The binder covers a largely helical surface of the periplasmic heavy metal sensor from Enhygromyxa salina, where leucine, isoleucine and aromatic side chains lie among charged residues, beside a glycine-rich loop. All structures and binding outcomes described here come from computation, and none has been measured.

Target sequence: MFADRVAASPAQEEVMHDATRELFRELRSLKDEAKRSRGDLGAAFGTERLDEERMGELFARHDELLASARKAVVGALAKIHDVLDPNQREQLSRWLGDRGGFGPYRM

Starting minibinder, 89 residues: PPSPIEQQFVAIEAALNAAFGGPDLKAAVKEFIAYVGEAEGAGISEYTIEILIEAAEMMRDSVDDDDDADALSDLLRRLRRRLRRLRRR

Predicted starting complex, target first:
Amino acid sequence: MFADRVAASPAQEEVMHDATRELFRELRSLKDEAKRSRGDLGAAFGTERLDEERMGELFARHDELLASARKAVVGALAKIHDVLDPNQREQLSRWLGDRGGFGPYRM
Amino acid sequence: PPSPIEQQFVAIEAALNAAFGGPDLKAAVKEFIAYVGEAEGAGISEYTIEILIEAAEMMRDSVDDDDDADALSDLLRRLRRRLRRLRRR
């Protein structure tokens, strides 16, 4: 199994751990805002008259939160990629392909 | 078998699904629990176990289903016990 041959060194693990912990701090903050944003969108339909300007603002804010999360994930992946050697990168690339992608973007 | 690199990516995936997974979160929780169960059998390093714990916490905080929350709590209890044993070495 390729996974048994693609072991990260302790130094590599530390870099990946730190990058992931930083990402999780960012995602926790964005998750709380995203949950509030979805609640605000839902509440907007409870009014007698739909405020289209308010609705547009809520969608725009949600889009900004998604873009921020994407940027944070790319940043963490870049740090992990930088610490891996070419052979480790190839093994990871194959593993991701076999899974059909990553996170919400899996097919 | 789950490598440390794969475990890091699975943890990131779980955290992202917890934040933005929407209706697919229930499936993601099930897959995460199964994956970590395999990793428990194969061995989890001290560095990756902390990341898996944080990812599990984020998923538990995001689920609406009591059965999913209970399953994640059981997983967290096992992972935290393992971390304590690793730190006593």

At the start, binder helix 1 lays Ile5, Phe9, Ile12 and Leu16 along target residues that include Met16, Val73, Leu92, Trp95 and Phe102. Binder helix 3 follows the target from His17 to Lys31. Each trial makes replacements in the incumbent, the best binder so far, and is judged against it.

Trial 1, E13R+Y47F+E54Q, lowers predicted affinity. Binder Glu13 forms salt bridges with target Arg99 and Arg106, whereas Arg13 hydrogen-bonds to the target backbone and brings positive charge to an already positive patch. Binder Gln54 gives up the salt bridge to target Arg21, while Phe47 stays against target His17. The lost charge pairs are the likely cause, although their shares cannot be separated.

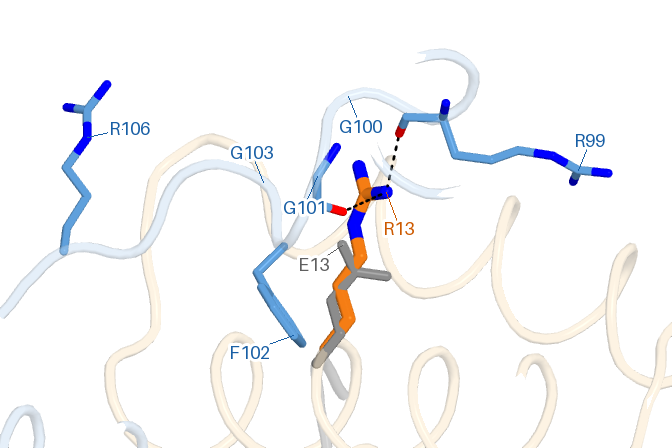
E13R beside target Arg99, Phe102 and Arg106, with the old side chain gray, the new one orange and target residues blue. Dashes in these pictures mark polar contacts in a single prediction; the text goes by what most predictions agree on, which may be fewer bonds.

In trial 2, E6Q+Q8T+Y47K gives a predicted gain and becomes the incumbent. Binder Lys47 keeps the tyrosine's contact with target His17 and adds a salt bridge to target Glu14, a plausible source of the benefit. Binder Gln6 still rests on target Trp95, and the shorter Thr8 loses a hydrogen bond to target Thr20, which appears dispensable here.

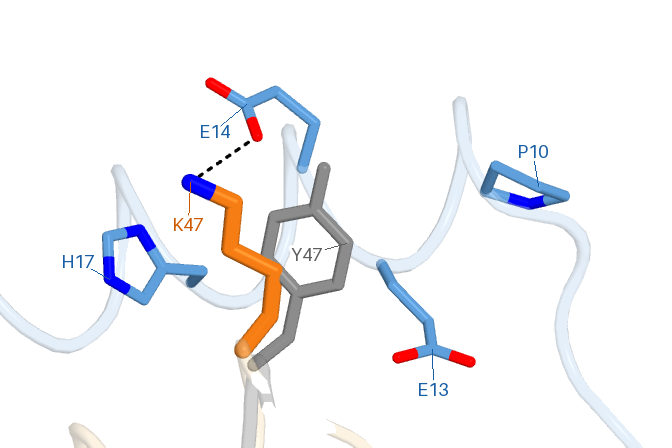
Y47K with target Glu13, Glu14 and His17.

Trial 3, F9H+A11V+A18M, is predicted to be severely damaging. Binder Phe9 normally sits among target Leu77, Leu92, Trp95, Leu96 and Phe102, a hydrophobic pocket that may suit polar histidine poorly. Both replaced alanines only graze the target. The variant cannot be placed reliably, so there are no new contacts to explain the loss.

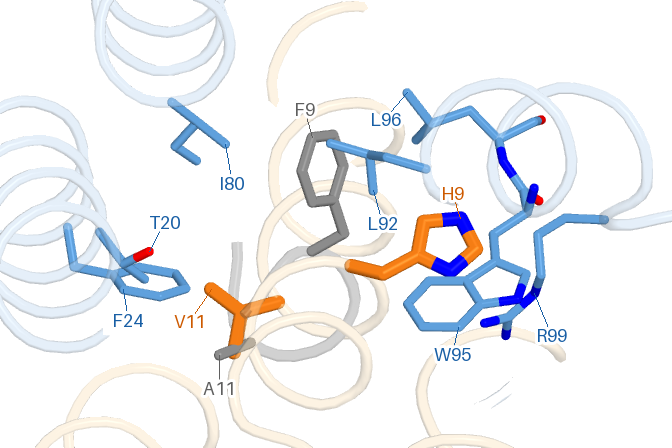
F9H and A11V with target Phe24, Leu92 and Trp95.

With F9W+L16M+E31V in trial 4, predicted affinity is essentially unchanged and the incumbent stays. Binder Trp9 reaches the same pocket residues as phenylalanine, suggesting room for a larger aromatic ring. Binder Met16 trades target Leu27 and Val73 for Ala69, and binder Val31 loses the glutamate's contact with target Pro104.

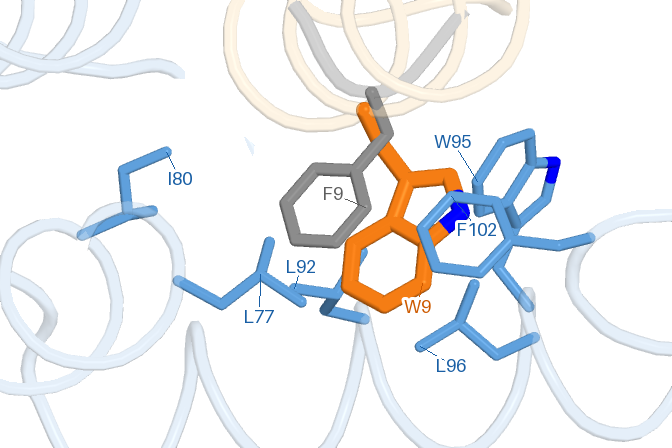
F9W with target Leu77, Leu92, Trp95 and Phe102.

Trial 5 introduces I12L+E13D+M58L, and the modelled interaction gets weaker. Binder residue 12 shifts from target Leu23 to the more polar Thr20, perhaps a poorer partner. However, binder Asp13 retains the salt bridge to target Arg99, and Leu58 retains target Phe24 and Arg28, so the contacts do not clearly account for the result.

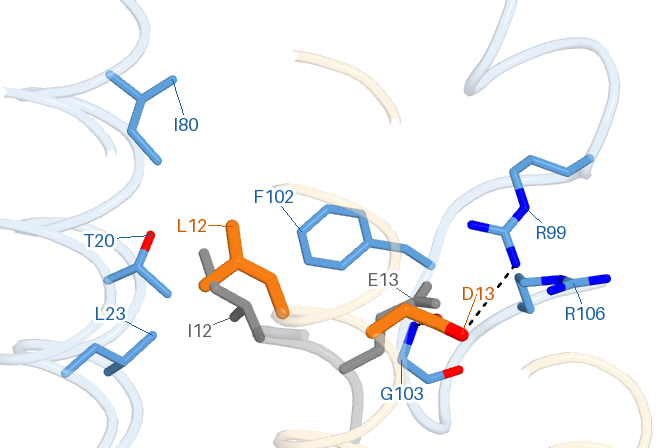
I12L and E13D with target Thr20, Leu23 and Arg99.

F9I+A11V+E50F, trial 6, produces a large predicted loss. Binder Ile9 no longer reaches target Leu77 or Leu96, and Phe50 exchanges a hydrogen bond to target His17 for packing against Arg21. Binder Val11 now touches target Phe24, while binder Ala55 and Met58 lose that ring. Valine may therefore crowd helix 3 away from it. A11V also occurs in trial 3, but neither trial isolates it.

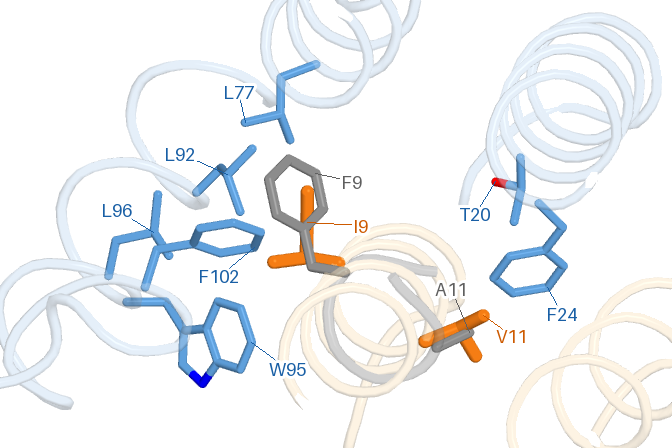
F9I and A11V with target Phe24, Leu77 and Trp95.

Trial 7, F9V+E13D+F20S, is predicted to be tolerated, without displacing the incumbent. Binder Val9 has the same reduced contacts as Ile9, so a less filled pocket probably does not explain trial 6 alone. Binder Asp13 again pairs with target Arg99. Binder Ser20 gives up phenylalanine's packing against target Leu30, Ala34, Leu66 and Ala69, with no net cost in this combination.

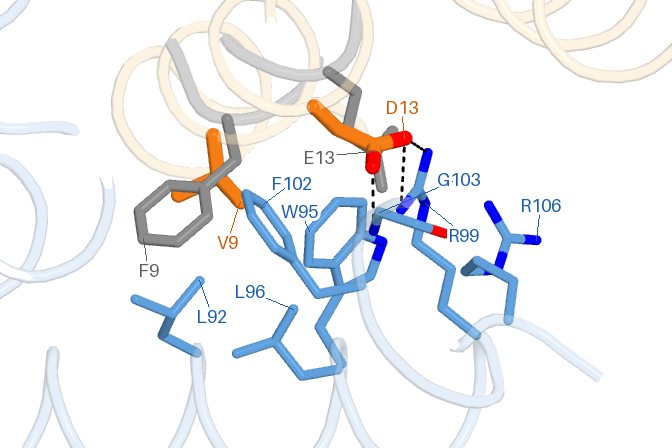
F9V and E13D with target Trp95, Arg99 and Phe102.

In trial 8, V10R+E54V+A55M is far inferior by the score. No dependable arrangement of the complex emerges, leaving only the old contacts as a guide. Binder Val10 touches target Trp95, Glu54 pairs with target Arg21, and Ala55 lies against target Phe24. Added positive charge, a lost salt bridge and crowding by methionine are all possible causes.

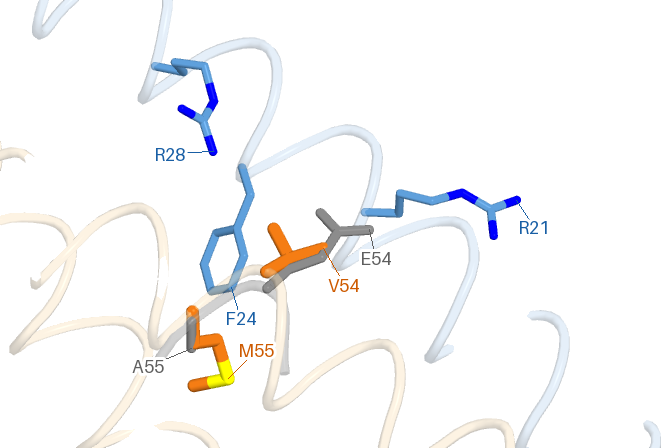
E54V and A55M with target Arg21, Phe24 and Arg28.

Trial 9, A15G+L16I+F20E, raises predicted affinity, and all three replacements are carried forward. Binder Ile16 keeps target Val73 and exchanges Leu27 for Phe102 and Pro104 in the target's loop. Binder Gly15 and Glu20 make only glancing contact where their predecessors packed. Elsewhere, binder Phe9 gains target Ile80, and binder Ser3 hydrogen-bonds to the backbone of target Val6. Together these changes suggest that helix 1 settles more favorably.

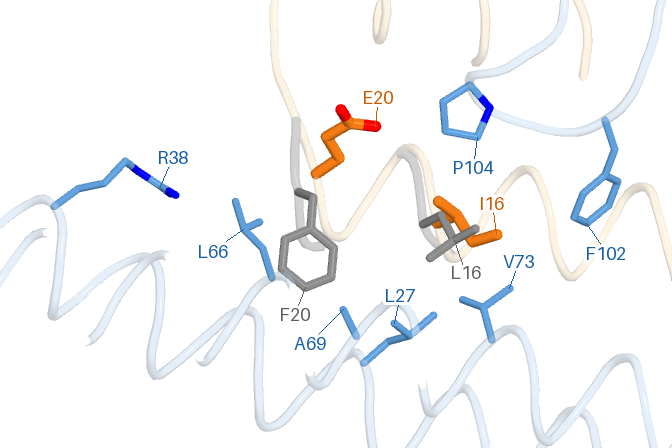
F20E and L16I with target Val73, Phe102 and Pro104.

For P4N+I5Y+F9R, trial 10, the result is a predicted loss. Of the target pocket around binder Phe9, Arg9 retains only Trp95, as might be expected of a charged group among hydrocarbon side chains. Binder Asn4 and Tyr5 add hydrogen bonds to the backbone of target Ala8 and Gln88, respectively, but the tyrosine loses isoleucine's contacts with target Val6, Ala8 and Leu92.

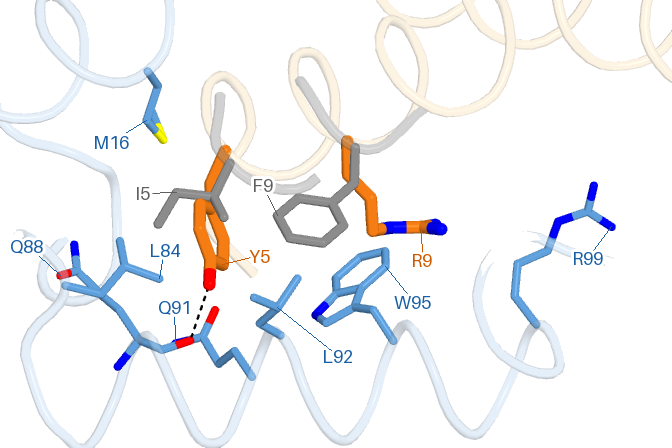
I5Y and F9R with target Met16, Gln88 and Trp95.

Trial 11, N17A+G41R+I51L, leaves the modelled interaction about as strong as before and is not adopted. Binder positions 17 and 41 have no lasting contact with the target in either form. Binder Leu51 covers target His17, Thr20 and Arg21 just as isoleucine does, consistent with an exchange of similar hydrophobic side chains.

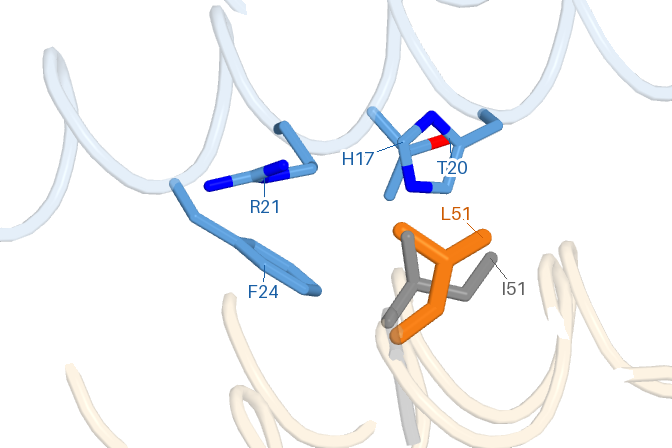
I51L with target His17, Thr20 and Arg21.

Q7Y+E20A+K47L in trial 12 is level with the incumbent by the score, so the incumbent remains. Binder Tyr7 and Ala20 do not steadily engage the target. Binder Leu47 extends its packing from target His17 to Glu13 and Glu14, and binder Glu50 gains a salt bridge to target Arg21. These additional contacts bring no net predicted benefit.

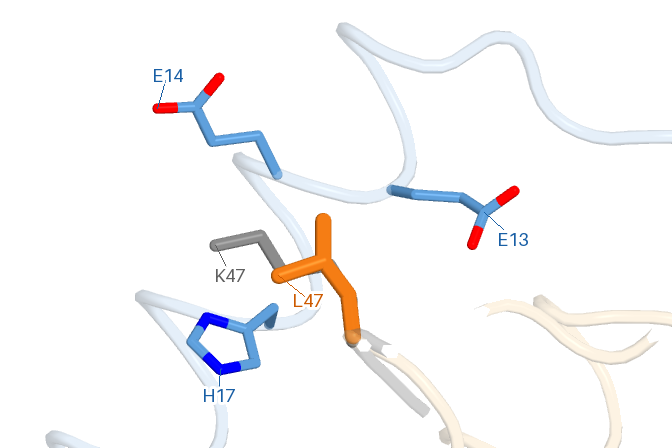
K47L with target Glu13, Glu14 and His17.

Trial 13, P2D+P4S+A19E, is predicted to be advantageous and supplies the new incumbent. Binder Ser4 hydrogen-bonds to target Glu13, an interaction for which proline has no donor. Binder Glu19 keeps target Leu27 and reaches Lys31, where opposite charges may help even though no salt bridge is seen. Binder Asp2 only brushes target Trp95. The individual contributions are unresolved.

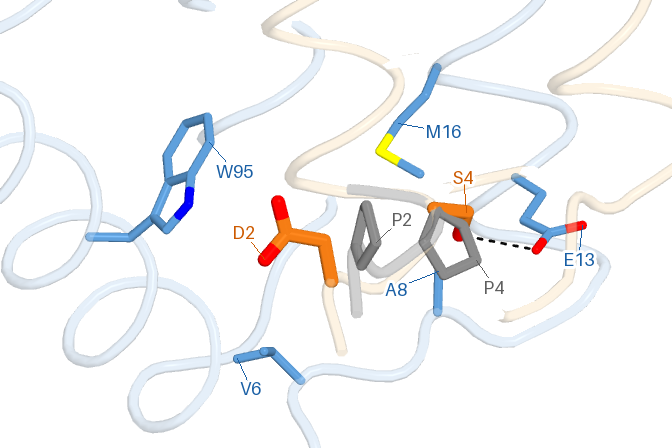
P4S and P2D with target Ala8, Glu13 and Trp95.

With Q6N+E13T+E50Y in trial 14, predicted affinity is lower. Binder Thr13 keeps target Phe102 but loses the salt bridges to Arg99 and Arg106 and the hydrogen bond to the Gly103 backbone. Binder Tyr50 drops the hydrogen bond to target His17, while Asn6 remains on target Trp95. As in trial 1, removing the acid at binder position 13 is a likely contributor.

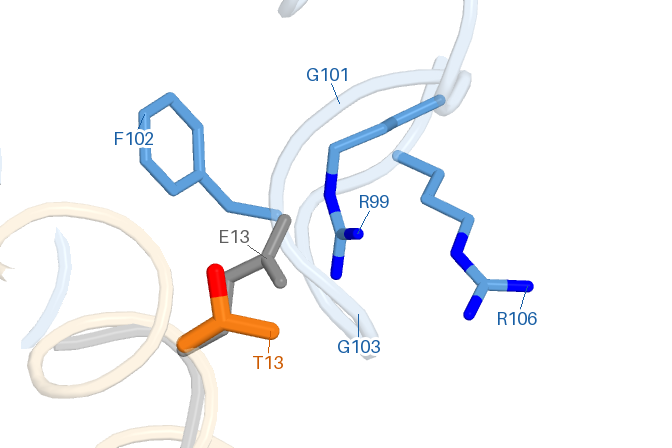
E13T with target Arg99, Gly103 and Arg106.

Trial 15, S3P+S4P+I51L, weakens the modelled interaction. Neither new proline holds a contact with the target, and the hydrogen bond from binder Ser4 to target Glu13 disappears. Because binder Leu51 preserves its contacts and is tolerated in trial 11, the prolines are the more probable cause, through that lost bond or a stiffer start to helix 1.

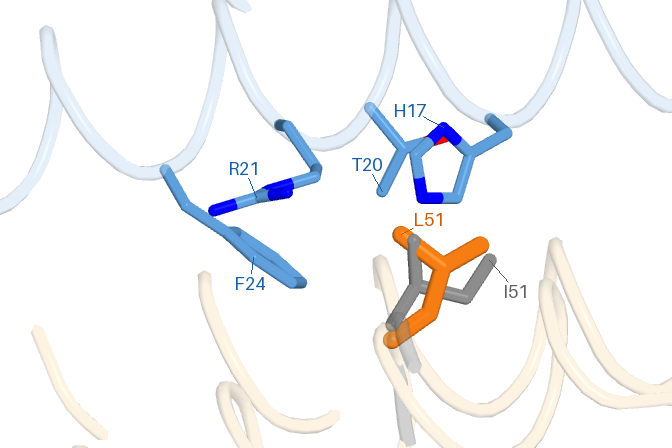
I51L beside target His17, Thr20, Arg21 and Phe24.

In trial 16, G15M+E19W+E54D is predicted to be neutral and is not retained. Binder Trp19 spreads beyond target Leu27 and Lys31 onto Leu30, Leu66 and Ala69, and binder Met15 meets target Phe24. Binder Asp54 keeps the salt bridge to target Arg21 but not Arg28. Meanwhile, binder Ala55 and Met58 lose target Phe24, and binder Phe9 loses target Trp95, so gains and losses may cancel.

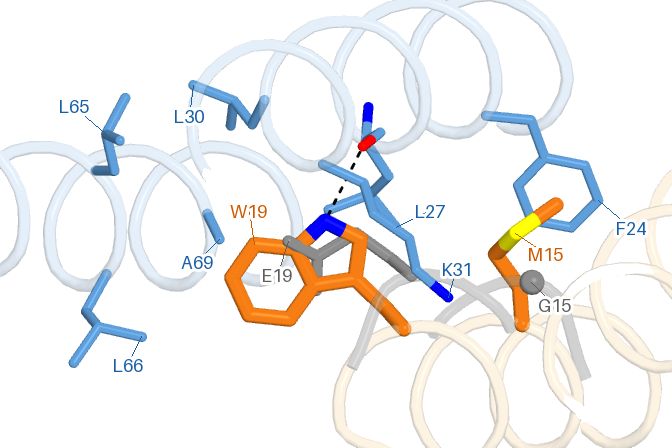
E19W and G15M with target Phe24, Leu27, Lys31 and Leu66.

Trial 17, E19A+S62A+A71D, makes little difference to predicted affinity, and the incumbent stands. Binder Ala19 keeps target Leu27 but loses Lys31, and binder Ala62 lacks serine's hydrogen bond to that lysine. Binder Asp71 has no stable target partner. Contacts with target Lys31 thus seem to matter little, which argues against crediting trial 13 to A19E alone.

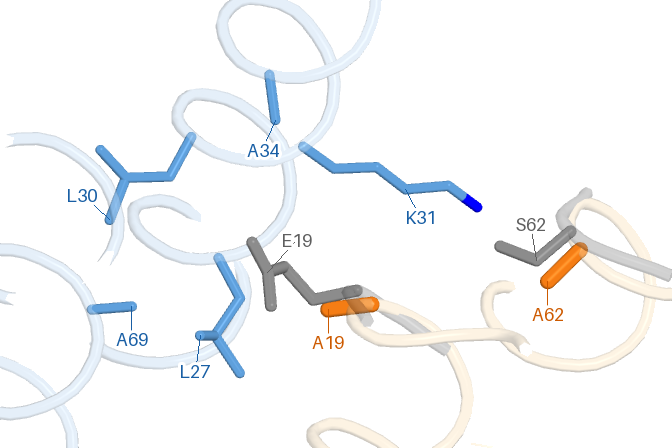
E19A and S62A with target Leu27 and Lys31.

The best design overall is that of trial 13, which is far superior to the start by the score and has a confidently predicted interface. It combines E6Q+Q8T+Y47K, A15G+L16I+F20E and P2D+P4S+A19E.

Final sequence: PDSSIQQTFVAIEAGINAEEGGPDLKAAVKEFIAYVGEAEGAGISEKTIEILIEAAEMMRDSVDDDDDADALSDLLRRLRRRLRRLRRR

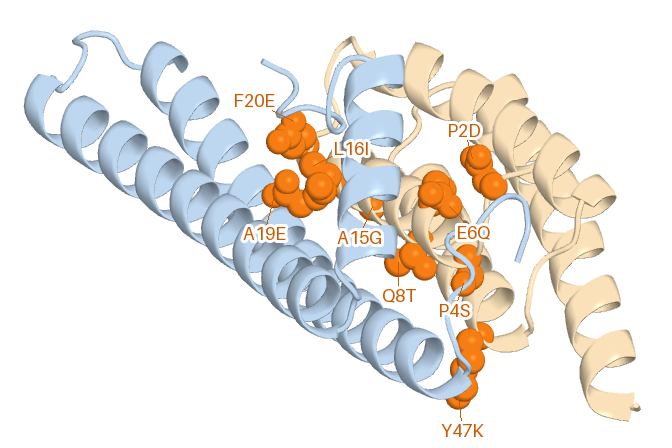
The whole final complex, with the target pale blue, the binder pale orange and side chains that differ from the start as orange spheres.

The predictions favor a binder with a hydrophobic stripe on helix 1, flanked by acidic side chains that meet the target's arginines. Binder Ile5, Phe9, Ile12 and Ile16 form the stripe, with Phe9 in the pocket around target Leu92, Trp95 and Phe102. Position 9 also accepts tryptophan or valine in the combinations tried. Binder position 13 favors a carboxylate facing target Arg99 and Arg106, and position 54 one facing target Arg21, with aspartate tolerated at each in some company. On helix 3, binder position 51 takes isoleucine or leucine, while Ala55 and Met58 cover target Phe24. At the edge, the favored design pairs binder Ser4 with target Glu13, and binder Lys47 and Glu50 with target His17. Binder position 20 needs no aromatic ring.

The predictions disfavor combinations that put histidine or arginine at binder position 9, remove the acid at 13, 50 or 54, enlarge Ala11 or Ala55 beside target Phe24, or place prolines at both 3 and 4. Every replacement is tested alongside others, so these preferences remain inferences.